# Changing an antibody at the surface of an MmcQ/YjbR protein

Picture a phenylalanine at the end of a helix, with an antibody loop resting against it. It belongs to our target, the MmcQ/YjbR family DNA-binding protein from Enterococcus diestrammenae.

Here is the target: MLQRAVVSEYISTNFGTSEDFLFEKHPSFGVFRHPISGKWFGVLMEIPRRKLYVSEADDEDIVILNVKINPELGEILRNKPGIYAAYHMNKQHWVSLDLSQLSELSEVVQLVEDSFKLTR

And here is our starting antibody Fv: VH: EVQLVESGGGVVQPGGSLRLSCAASGFTLSSYLMHWVRQAPGKGLEWVSVIAATVGPKYYADSVKGRFSISRDDSKNSLYLQMNSLRTEDTALYYCAKGGYHVIKERGTVQHFMDVWGQGTTVTVSS VL: QSVLTQPPSASGTPGQRVTISCSGSSSNIGGRYVNWYQQLPGTAPKLLIYSNNQRPSGVPDRFSGSKSGTSASLAISGLQSEDEADYYCAAYGGVLKYVFGGGTKLTVL

Here is the predicted structure of the unmutated complex.
């Protein structure tokens, strides 16, 4: 299980920004933005698992990372374990990474780098 | 142990250039956010620039954007600030500072600060 | 120019409690963590308080920080002569650069 803090530290240290907490009703939602354009390239969220998985019974919270993708790679990415159609954001251009399904930071590094480049 | 030592300051005329250096020891410089912060005589602290770890995106204060360039040399474990088109208002003591962070346990949120500072190097821009 | 506002000076006598304010806005202090730096005369700044109210190792517990709304406060209890210094609040935001307050010169009478 990849920890929220490990992902947050990686992104903030390697891209020179920190999380913006823009939503009073969702204090765990942290947004990473480009310093100049303000475009979002990553969003860490703690959400009920039913928002990502179709399930009525289990409402335990999970942590997800949303990143922007090349939509031509979307089918390939969404077939990988732990990568799903984005919660809350455009499902063609974004995916959700379920951090509870990931074990190492290396599993997110390329996707974060690609999102940063796509959102310049 | 963990140390930052700035050098390269001096006296230059307006429009001139200087290159500041910051030698790091006791840690791998490319693993951290690294900052330049300046302090004009009798004034407060002003953040100047940051370079991010590894990939190395760079950001600048509006007052220096387009004139200053931050860089690092990983083989020398050193940080640099190339200062071009210098103005009298750039006169200051220039510090380099190492980024640090703290994890807030309740949510795993990360908060950044500057945990180690050098002694500074003086830049004077005058006619 | 600083977007974080501090009083330019403060003073107290040994043993007293002094507070130093830092006023910002919803775009900095309101949504961010506040750090405080101490700068003793002729020296580099030193991290004094981080994450609103946390003390680094080696900082005495008579230094404390707090945040409420768009304002932050540094309190120094049991004031001592070695506390005479400049004090800066600071905040780091996502798209915002790291920003220092204007600084407060504390004099111990």
């Amino acid at each position: 299980m990849l920890q929220r803090a490990v992902v947050s530290e990686y992104i903030s240290t390697n891209f020179g920004t920190s999380e913006d907490f823009l939503f009073e009703k969702h204090p765990s939602f942290g947004v990473f933005r480009h310093p100049i354009s303000g475009k979002w390239f990553g969003v860490l969220m703690e959400i009920p698992r039913r928002k990502l998985y179709v399930s009525e019974a289990d409402d335990e919270d999970i942590v997800i990372l949303n990143v922007k993708i090349n939509p031509e790679l979307g089918e390939i990415l969404r077939n990988k374990p732990g990568i799903y159609a984005a919660y809350h954001m455009n499902k063609q251009h974004w995916v959700s990474l379920d951090l509870s399904q990931l074990s190492e930071l290396s599993e997110v590094v390329q996707l974060v780098e690609d999102s940063f480049k796509l959102t310049r | 142990e963990v140390q930052l030592v700035e050098s390269g300051g001096g006296v230059v005329q307006p429009g001139g250039s200087l290159r500041l250096s910051c030698a790091a020891s006791g840690f791998t410089l490319s693993s951290y956010l690294m900052h330049w912060v300046r302090q004009a005589p009798g004034k407060g602290l002003e953040w100047v620039s940051v370079i991010a770890a590894t990939v190395g995106p760079k950001y600048y204060a509006d007052s220096v954007k387009g004139r200053f360039s931050i860089s690092r040399d990983d083989s020398k474990n050193s940080l640099y600030l190339q200062m071009n088109s210098l103005r009298t208002e750039d006169t200051a003591l220039y510090y380099c500072a190492k980024g640090g962070y703290h994890v807030i346990k309740e949510r795993g949120t990360v908060q950044h600060f500057m945990d180690v500072w050098g002694q500074g190097t003086t830049v004077t821009v005058s006619s | 120019q600083s977007v974080l506002t501090q009083p330019p000076s403060a003073s107290g006598t040994p043993g007293q409690r002094v507070t130093i304010s830092c006023s910002g806005s919803s775009s900095n202090i309101g949504g961010r963590y506040v750090n405080w730096y101490q700068q003793l005369p002729g020296t580099a700044p030193k991290l004094l308080i981080y994450s609103n109210n946390q003390r680094p190792s080696g900082v005495p517990d008579r230094f404390s920080g707090s945040k409420s709304g768009t304002s932050a406060s540094l309190a120094i209890s049991g004031l001592q002569s070695e506390d005479e210094a400049d004090y800066y609040c600071a905040a780091y935001g996502g798209v915002l650069k790291y920003v220092f307050g204007g600084g407060t010169k504390l004099t111990v009478l």

That phenylalanine is target F15, and the site spans its helix and neighbouring loops. Antibody residues carry the label VH or VL, and numbering is sequential along each chain. Every structure here is modelled, and every binding outcome is a prediction from that model, not a measurement. We compare each mutant with the reference, the best design so far.

## VH L33→F and VH Y101→D

VH L33, in CDR-H1, rests against target T13, while VH Y101, in CDR-H3, lies against target E9. For the mutant with phenylalanine and aspartate in their places, predicted affinity declines sharply.

No reliable pose emerges. The ring may crowd the helix, or the aspartate may repel target E9; we cannot separate the two.

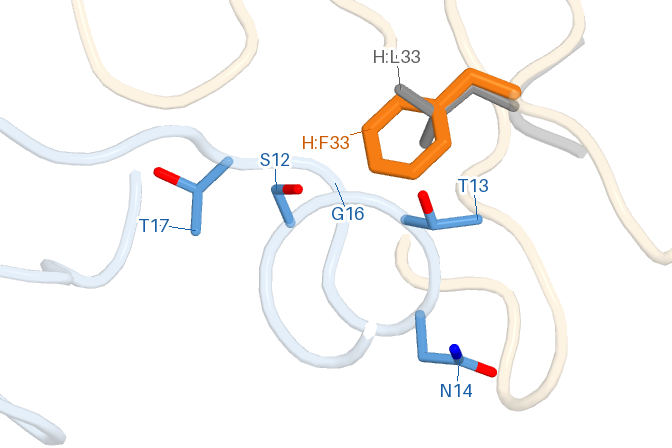
VH L33→F overlaid on the reference pose near target S12, T13 and N14, with the old side chain gray, the new one orange and the target's residues blue. Here and below, any dashes link polar atoms that lie close in one sampled model; the text follows the consensus of the predictions, so the two can differ.

## VL R32→N

In CDR-L1, VL R32 forms a salt bridge with target D20. Owing to its replacement by asparagine, the complex is predicted to strengthen, and this mutant becomes our reference.

The asparagine only grazes target S18 and E19. VL Y92 also loses its hydrogen bond to the target's G16 backbone and its packing against T17. These contacts don't explain the gain.

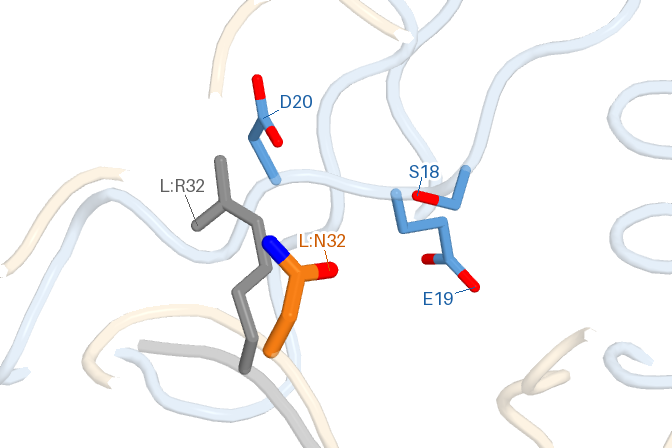
VL R32→N beside target S18, E19 and D20.

## VH A52→R and VH Y59→I

Now to CDR-H2. VH A52 nestles against target N14 and F15, while VH Y59 hydrogen-bonds to the target's F15 backbone and touches G16 and P35. Mutant versus reference: a large predicted advantage to the reference.

The model cannot place the antibody with confidence. Arginine may be too bulky here, and isoleucine has no hydroxyl to offer the backbone.

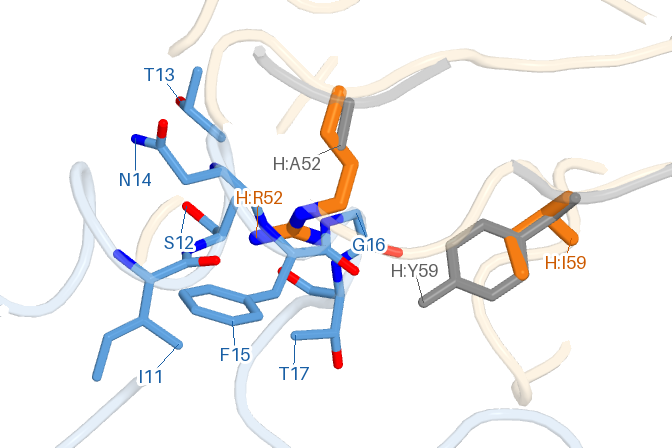
VH A52→R and VH Y59→I overlaid on the reference pose near target N14, F15 and G16.

## VH T54→I and VH H112→S

Let's talk about changing two polar residues: VH T54 hydrogen-bonds to target N14, and VH H112, in CDR-H3, bonds to and rests against target S12. Together the changes badly hurt predicted binding.

We get no dependable structure. Isoleucine's side chain cannot hydrogen-bond, and serine may be too short to reach, so either could be responsible.

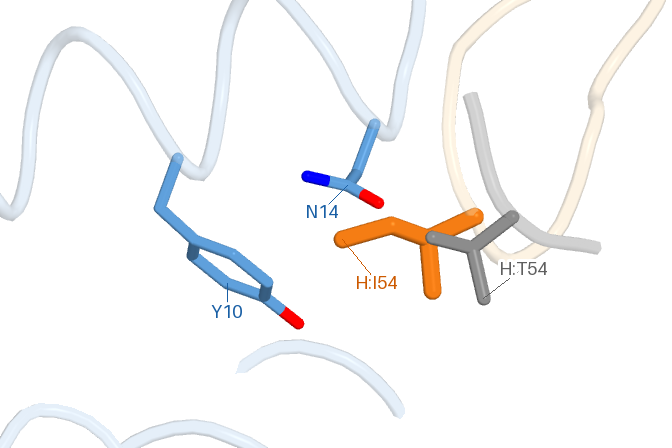
VH T54→I overlaid on the reference pose near target Y10 and N14.

## VH A52→Q

Here the alanine against target N14 and F15 changes alone. For the VH A52→Q mutant, predicted affinity falls steeply.

Again the pose is uncertain. Glutamine, like arginine earlier, is much longer and more polar than alanine, which suggests a snug spot with room for only a small side chain.

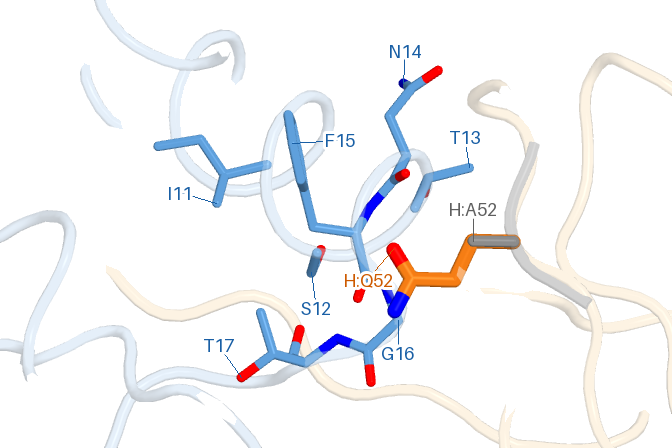
VH A52→Q overlaid on the reference pose near target N14, F15 and G16.

## VH P57→S and VH G108→R

VH P57, in CDR-H2, sits against target F15 and F116. VH G108, in CDR-H3, hydrogen-bonds through its backbone to target R4 and A5. Owing to these changes, the modelled complex weakens greatly.

There is no trustworthy pose to inspect. Serine may give up proline's nonpolar fit against the rings, while arginine may bring unwelcome bulk and positive charge beside target R4.

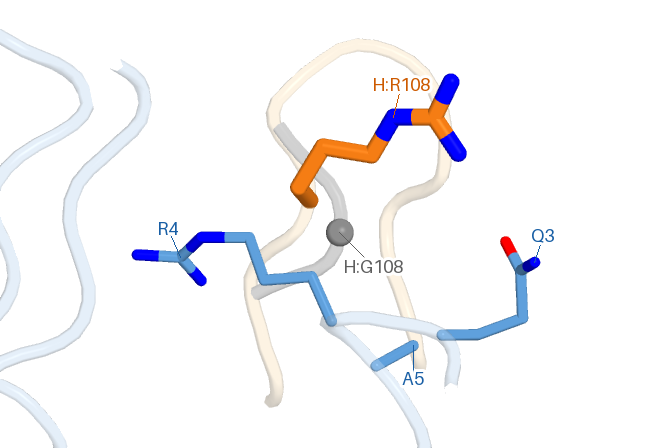
VH G108→R overlaid on the reference pose near target Q3, R4 and A5.

## VH S31→R

VH S31, in CDR-H1, just brushes target T13. Set arginine against the reference's serine, and the predicted binding advantage goes to the reference.

The arginine makes the same glancing contact. It finds no new partner, but nothing in the contacts accounts for the decline.

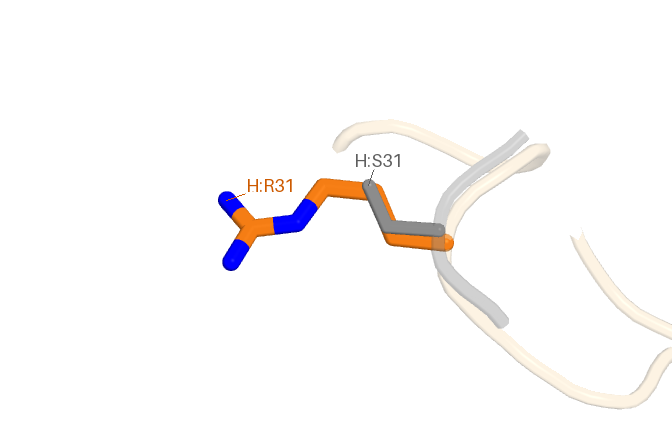
VH S31→R, with no target residue close enough to draw.

## VH Y59→L

Let's talk about VH Y59→L, which replaces the tyrosine bonded to the target's F15 backbone and lying against G16 and P35. It severely hurts predicted binding.

No convincing pose remains. Leucine is hydrophobic but has neither the flat ring nor the hydroxyl. Isoleucine lacked both too, so one or both features probably matter.

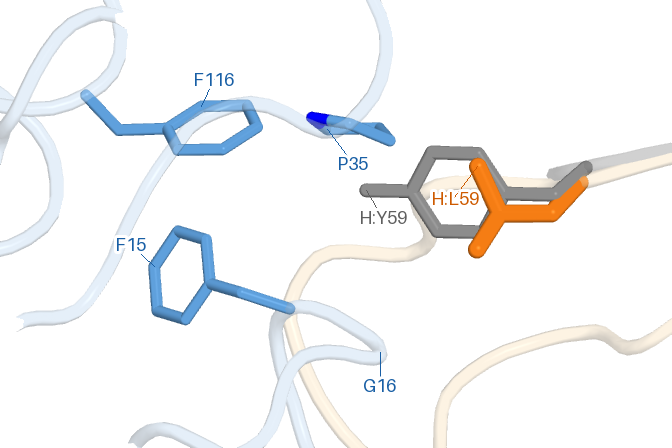
VH Y59→L overlaid on the reference pose near target F15, G16, P35 and F116.

## VL G31→R

Back in CDR-L1, VL G31 hardly reaches target F21. For the arginine mutant, predicted affinity improves, and we carry the change forward alongside VL R32→N.

The arginine forms a salt bridge with target D20 and lies against target F21 and L22. Its charged tip and long stem plausibly suit an acid flanked by hydrophobic residues, despite the like charge of target R33 nearby. Notice that removing a bridge to the same acid also helped, so placement seems to matter.

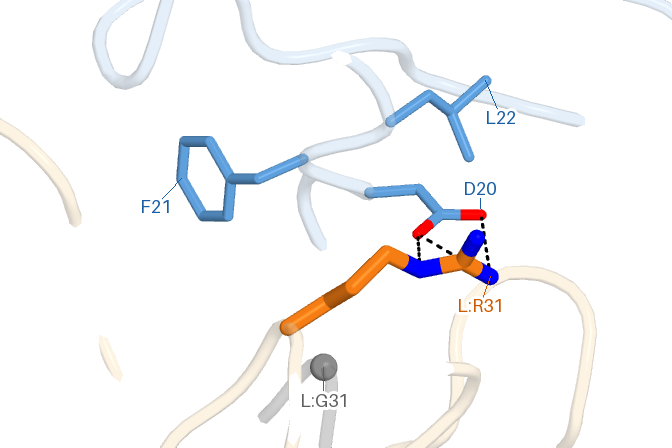
VL G31→R beside target D20, F21 and L22.

## VH T54→P

VH T54, remember, hydrogen-bonds to target N14. With proline in its place, the complex is predicted to weaken markedly.

Proline touches target N14 but makes no hydrogen bond. Packing is lost between VH A52 and target N14, VH A53 and target T13, and VH V103 and target A5. CDR-H3 gains contacts with target E9, E19 and F21, apparently without compensating. The missing hydroxyl, also absent with isoleucine, is a likely cause, and proline may distort the loop.

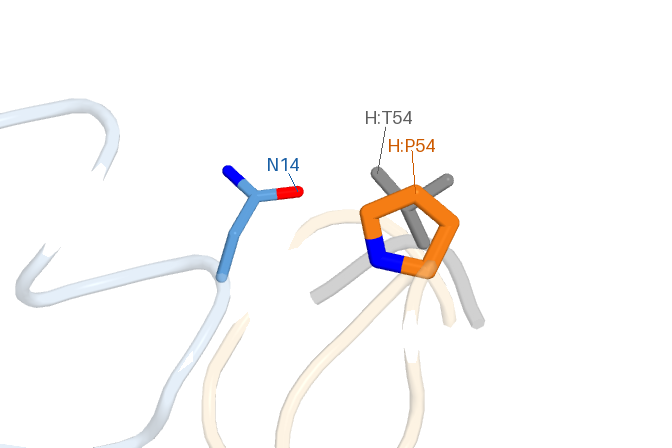
VH T54→P beside target N14.

## VH Y101→L and VH V110→M

Both CDR-H3 positions face the helix: VH Y101 meets target E9, and VH V110 fits against target A5, S8 and E9. In predicted binding, mutant versus reference goes to the reference by a wide margin.

The model settles on no reliable arrangement. Methionine may be too long for valine's place, although leucine could contribute.

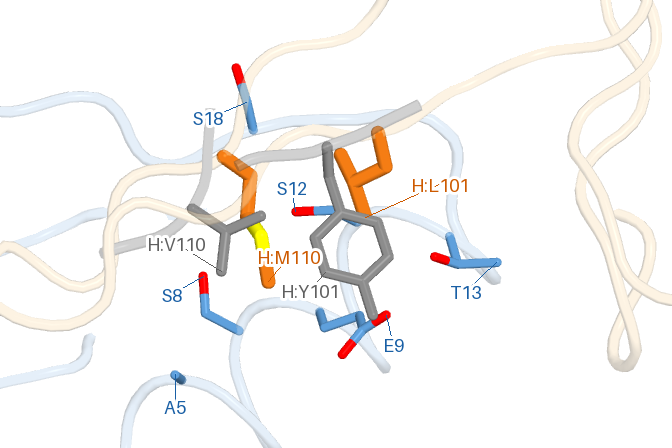
VH V110→M and VH Y101→L near target A5, S8, E9 and S12.

## VH Y101→T

Let's talk about changing that tyrosine against target E9 by itself, to threonine. It leaves predicted binding about the same, so the reference keeps tyrosine.

Threonine still touches target E9 and adds a hydrogen bond to it, while VH G108 loses its bond to target R4. These effects may cancel, and the ring appears dispensable.

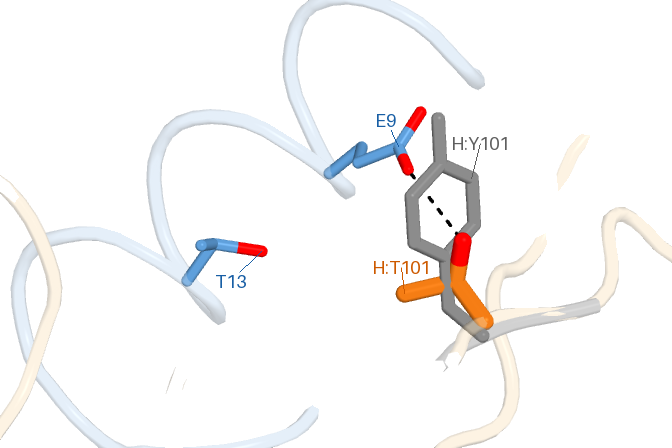
VH Y101→T beside target E9 and T13.

## VL R31→T and VL G94→N

VL R31 bridges to target D20 and leans on target F21 and L22. VL G94, in CDR-L3, skims target T17, S18 and D20. For this double mutant, predicted affinity declines.

Threonine only brushes target F21, asparagine scarcely meets target D20, and VL Y92 loses its packing against target S18. The lost salt bridge is a plausible cause, but this mutant doesn't isolate it.

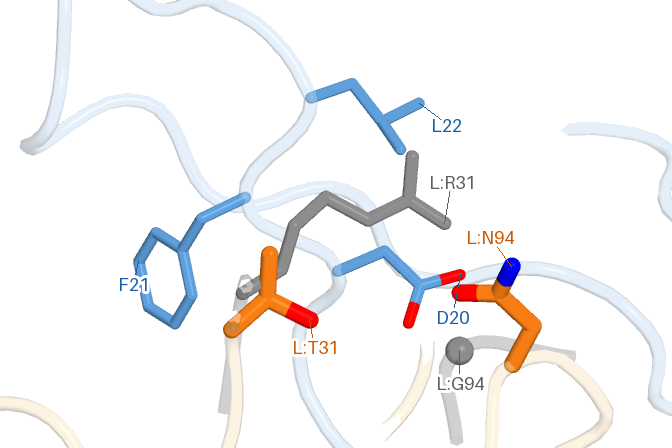
VL R31→T and VL G94→N near target D20, F21 and L22.

## VH T109→I and VL K97→Q

VH T109, in CDR-H3, rests on target F21; VL K97, in CDR-L3, has no consistent target contact. Owing to the pair of changes, the modelled complex strengthens, and both enter the reference.

Isoleucine stays against target F21, and glutamine finds no lasting partner. VH H112 gains packing against target T13, while VH V103 loses it at target A5. A more hydrophobic side chain may suit the phenylalanine, but removing lysine's charge could also help indirectly.

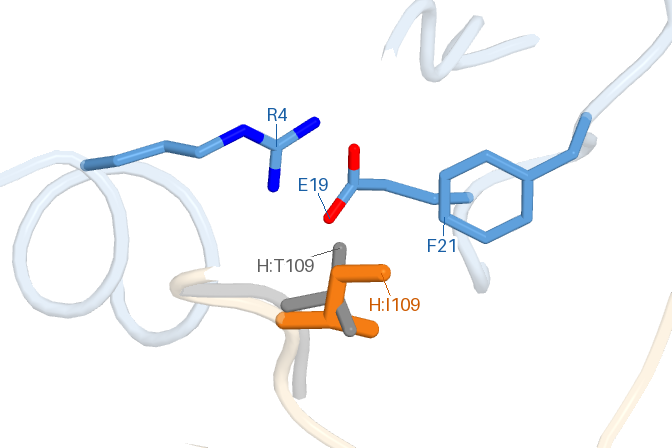
VH T109→I near target R4, E19 and F21.

## VH S31→T and VL G94→N

VH S31 lightly touches target T13, as VL G94 does target D20. Mutant versus reference: the predicted advantage lies with the reference.

Both contacts stay faint, and asparagine also grazes target R33. VH H112 loses its packing against target T13, while VH V103 regains target A5. VL G94→N now appears in two losing mutants, so glycine's flexibility may matter, though that change is never tested alone.

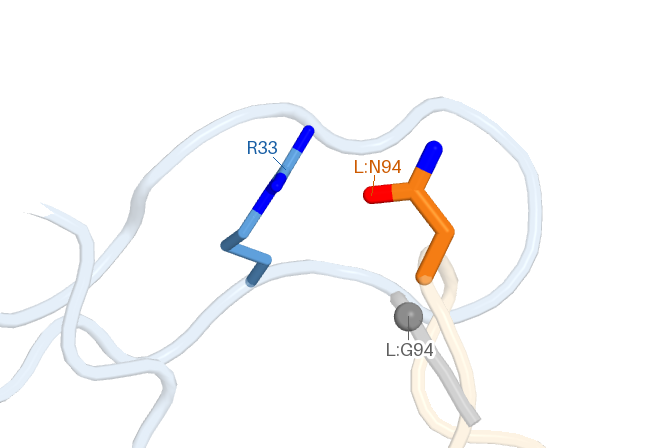
VL G94→N near target R33.

## What this target wants

The best design combines VH T109→I with VL G31→R, R32→N and K97→Q. Its interface is confidently modelled, and its predicted binding is far better than at the start.

Here is its sequence: VH: EVQLVESGGGVVQPGGSLRLSCAASGFTLSSYLMHWVRQAPGKGLEWVSVIAATVGPKYYADSVKGRFSISRDDSKNSLYLQMNSLRTEDTALYYCAKGGYHVIKERGIVQHFMDVWGQGTTVTVSS VL: QSVLTQPPSASGTPGQRVTISCSGSSSNIGRNYVNWYQQLPGTAPKLLIYSNNQRPSGVPDRFSGSKSGTSASLAISGLQSEDEADYYCAAYGGVLQYVFGGGTKLTVL

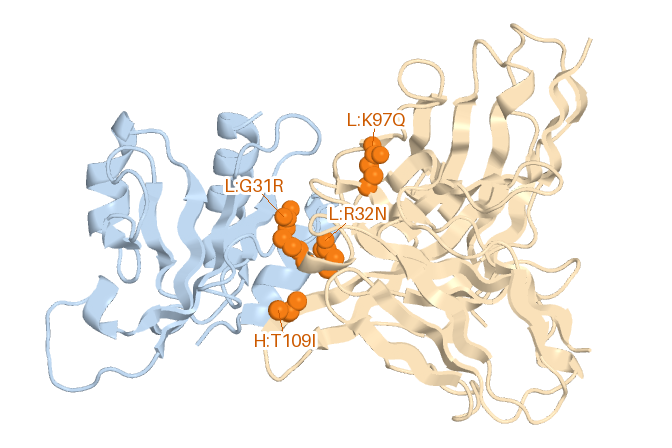
The whole final complex, with the target pale blue, the binder pale orange and the side chains that differ from the start as orange spheres.

So what do we take home? Around target N14 and F15, the predictions favor a small residue at VH 52, a hydrogen-bonding threonine at VH 54 and tyrosine at VH 59. Near target D20, they favor a long, positive side chain at VL 31, and asparagine over arginine at VL 32.

With less certainty, because the changes come in pairs, they favor nonpolar packing from VH L33, P57, I109 and V110, a hydrogen bond from VH H112, glycine at VH 108 and VL 94, and neutral glutamine at VL 97. VH 101 accepts tyrosine or threonine.

The predictions argue against bulk at VH 52, aliphatic replacements at VH 59, proline at VH 54 and arginine at VH 31. They favor preserving the close fit at the helix's end and seeking gains around the target loop bearing D20 and F21.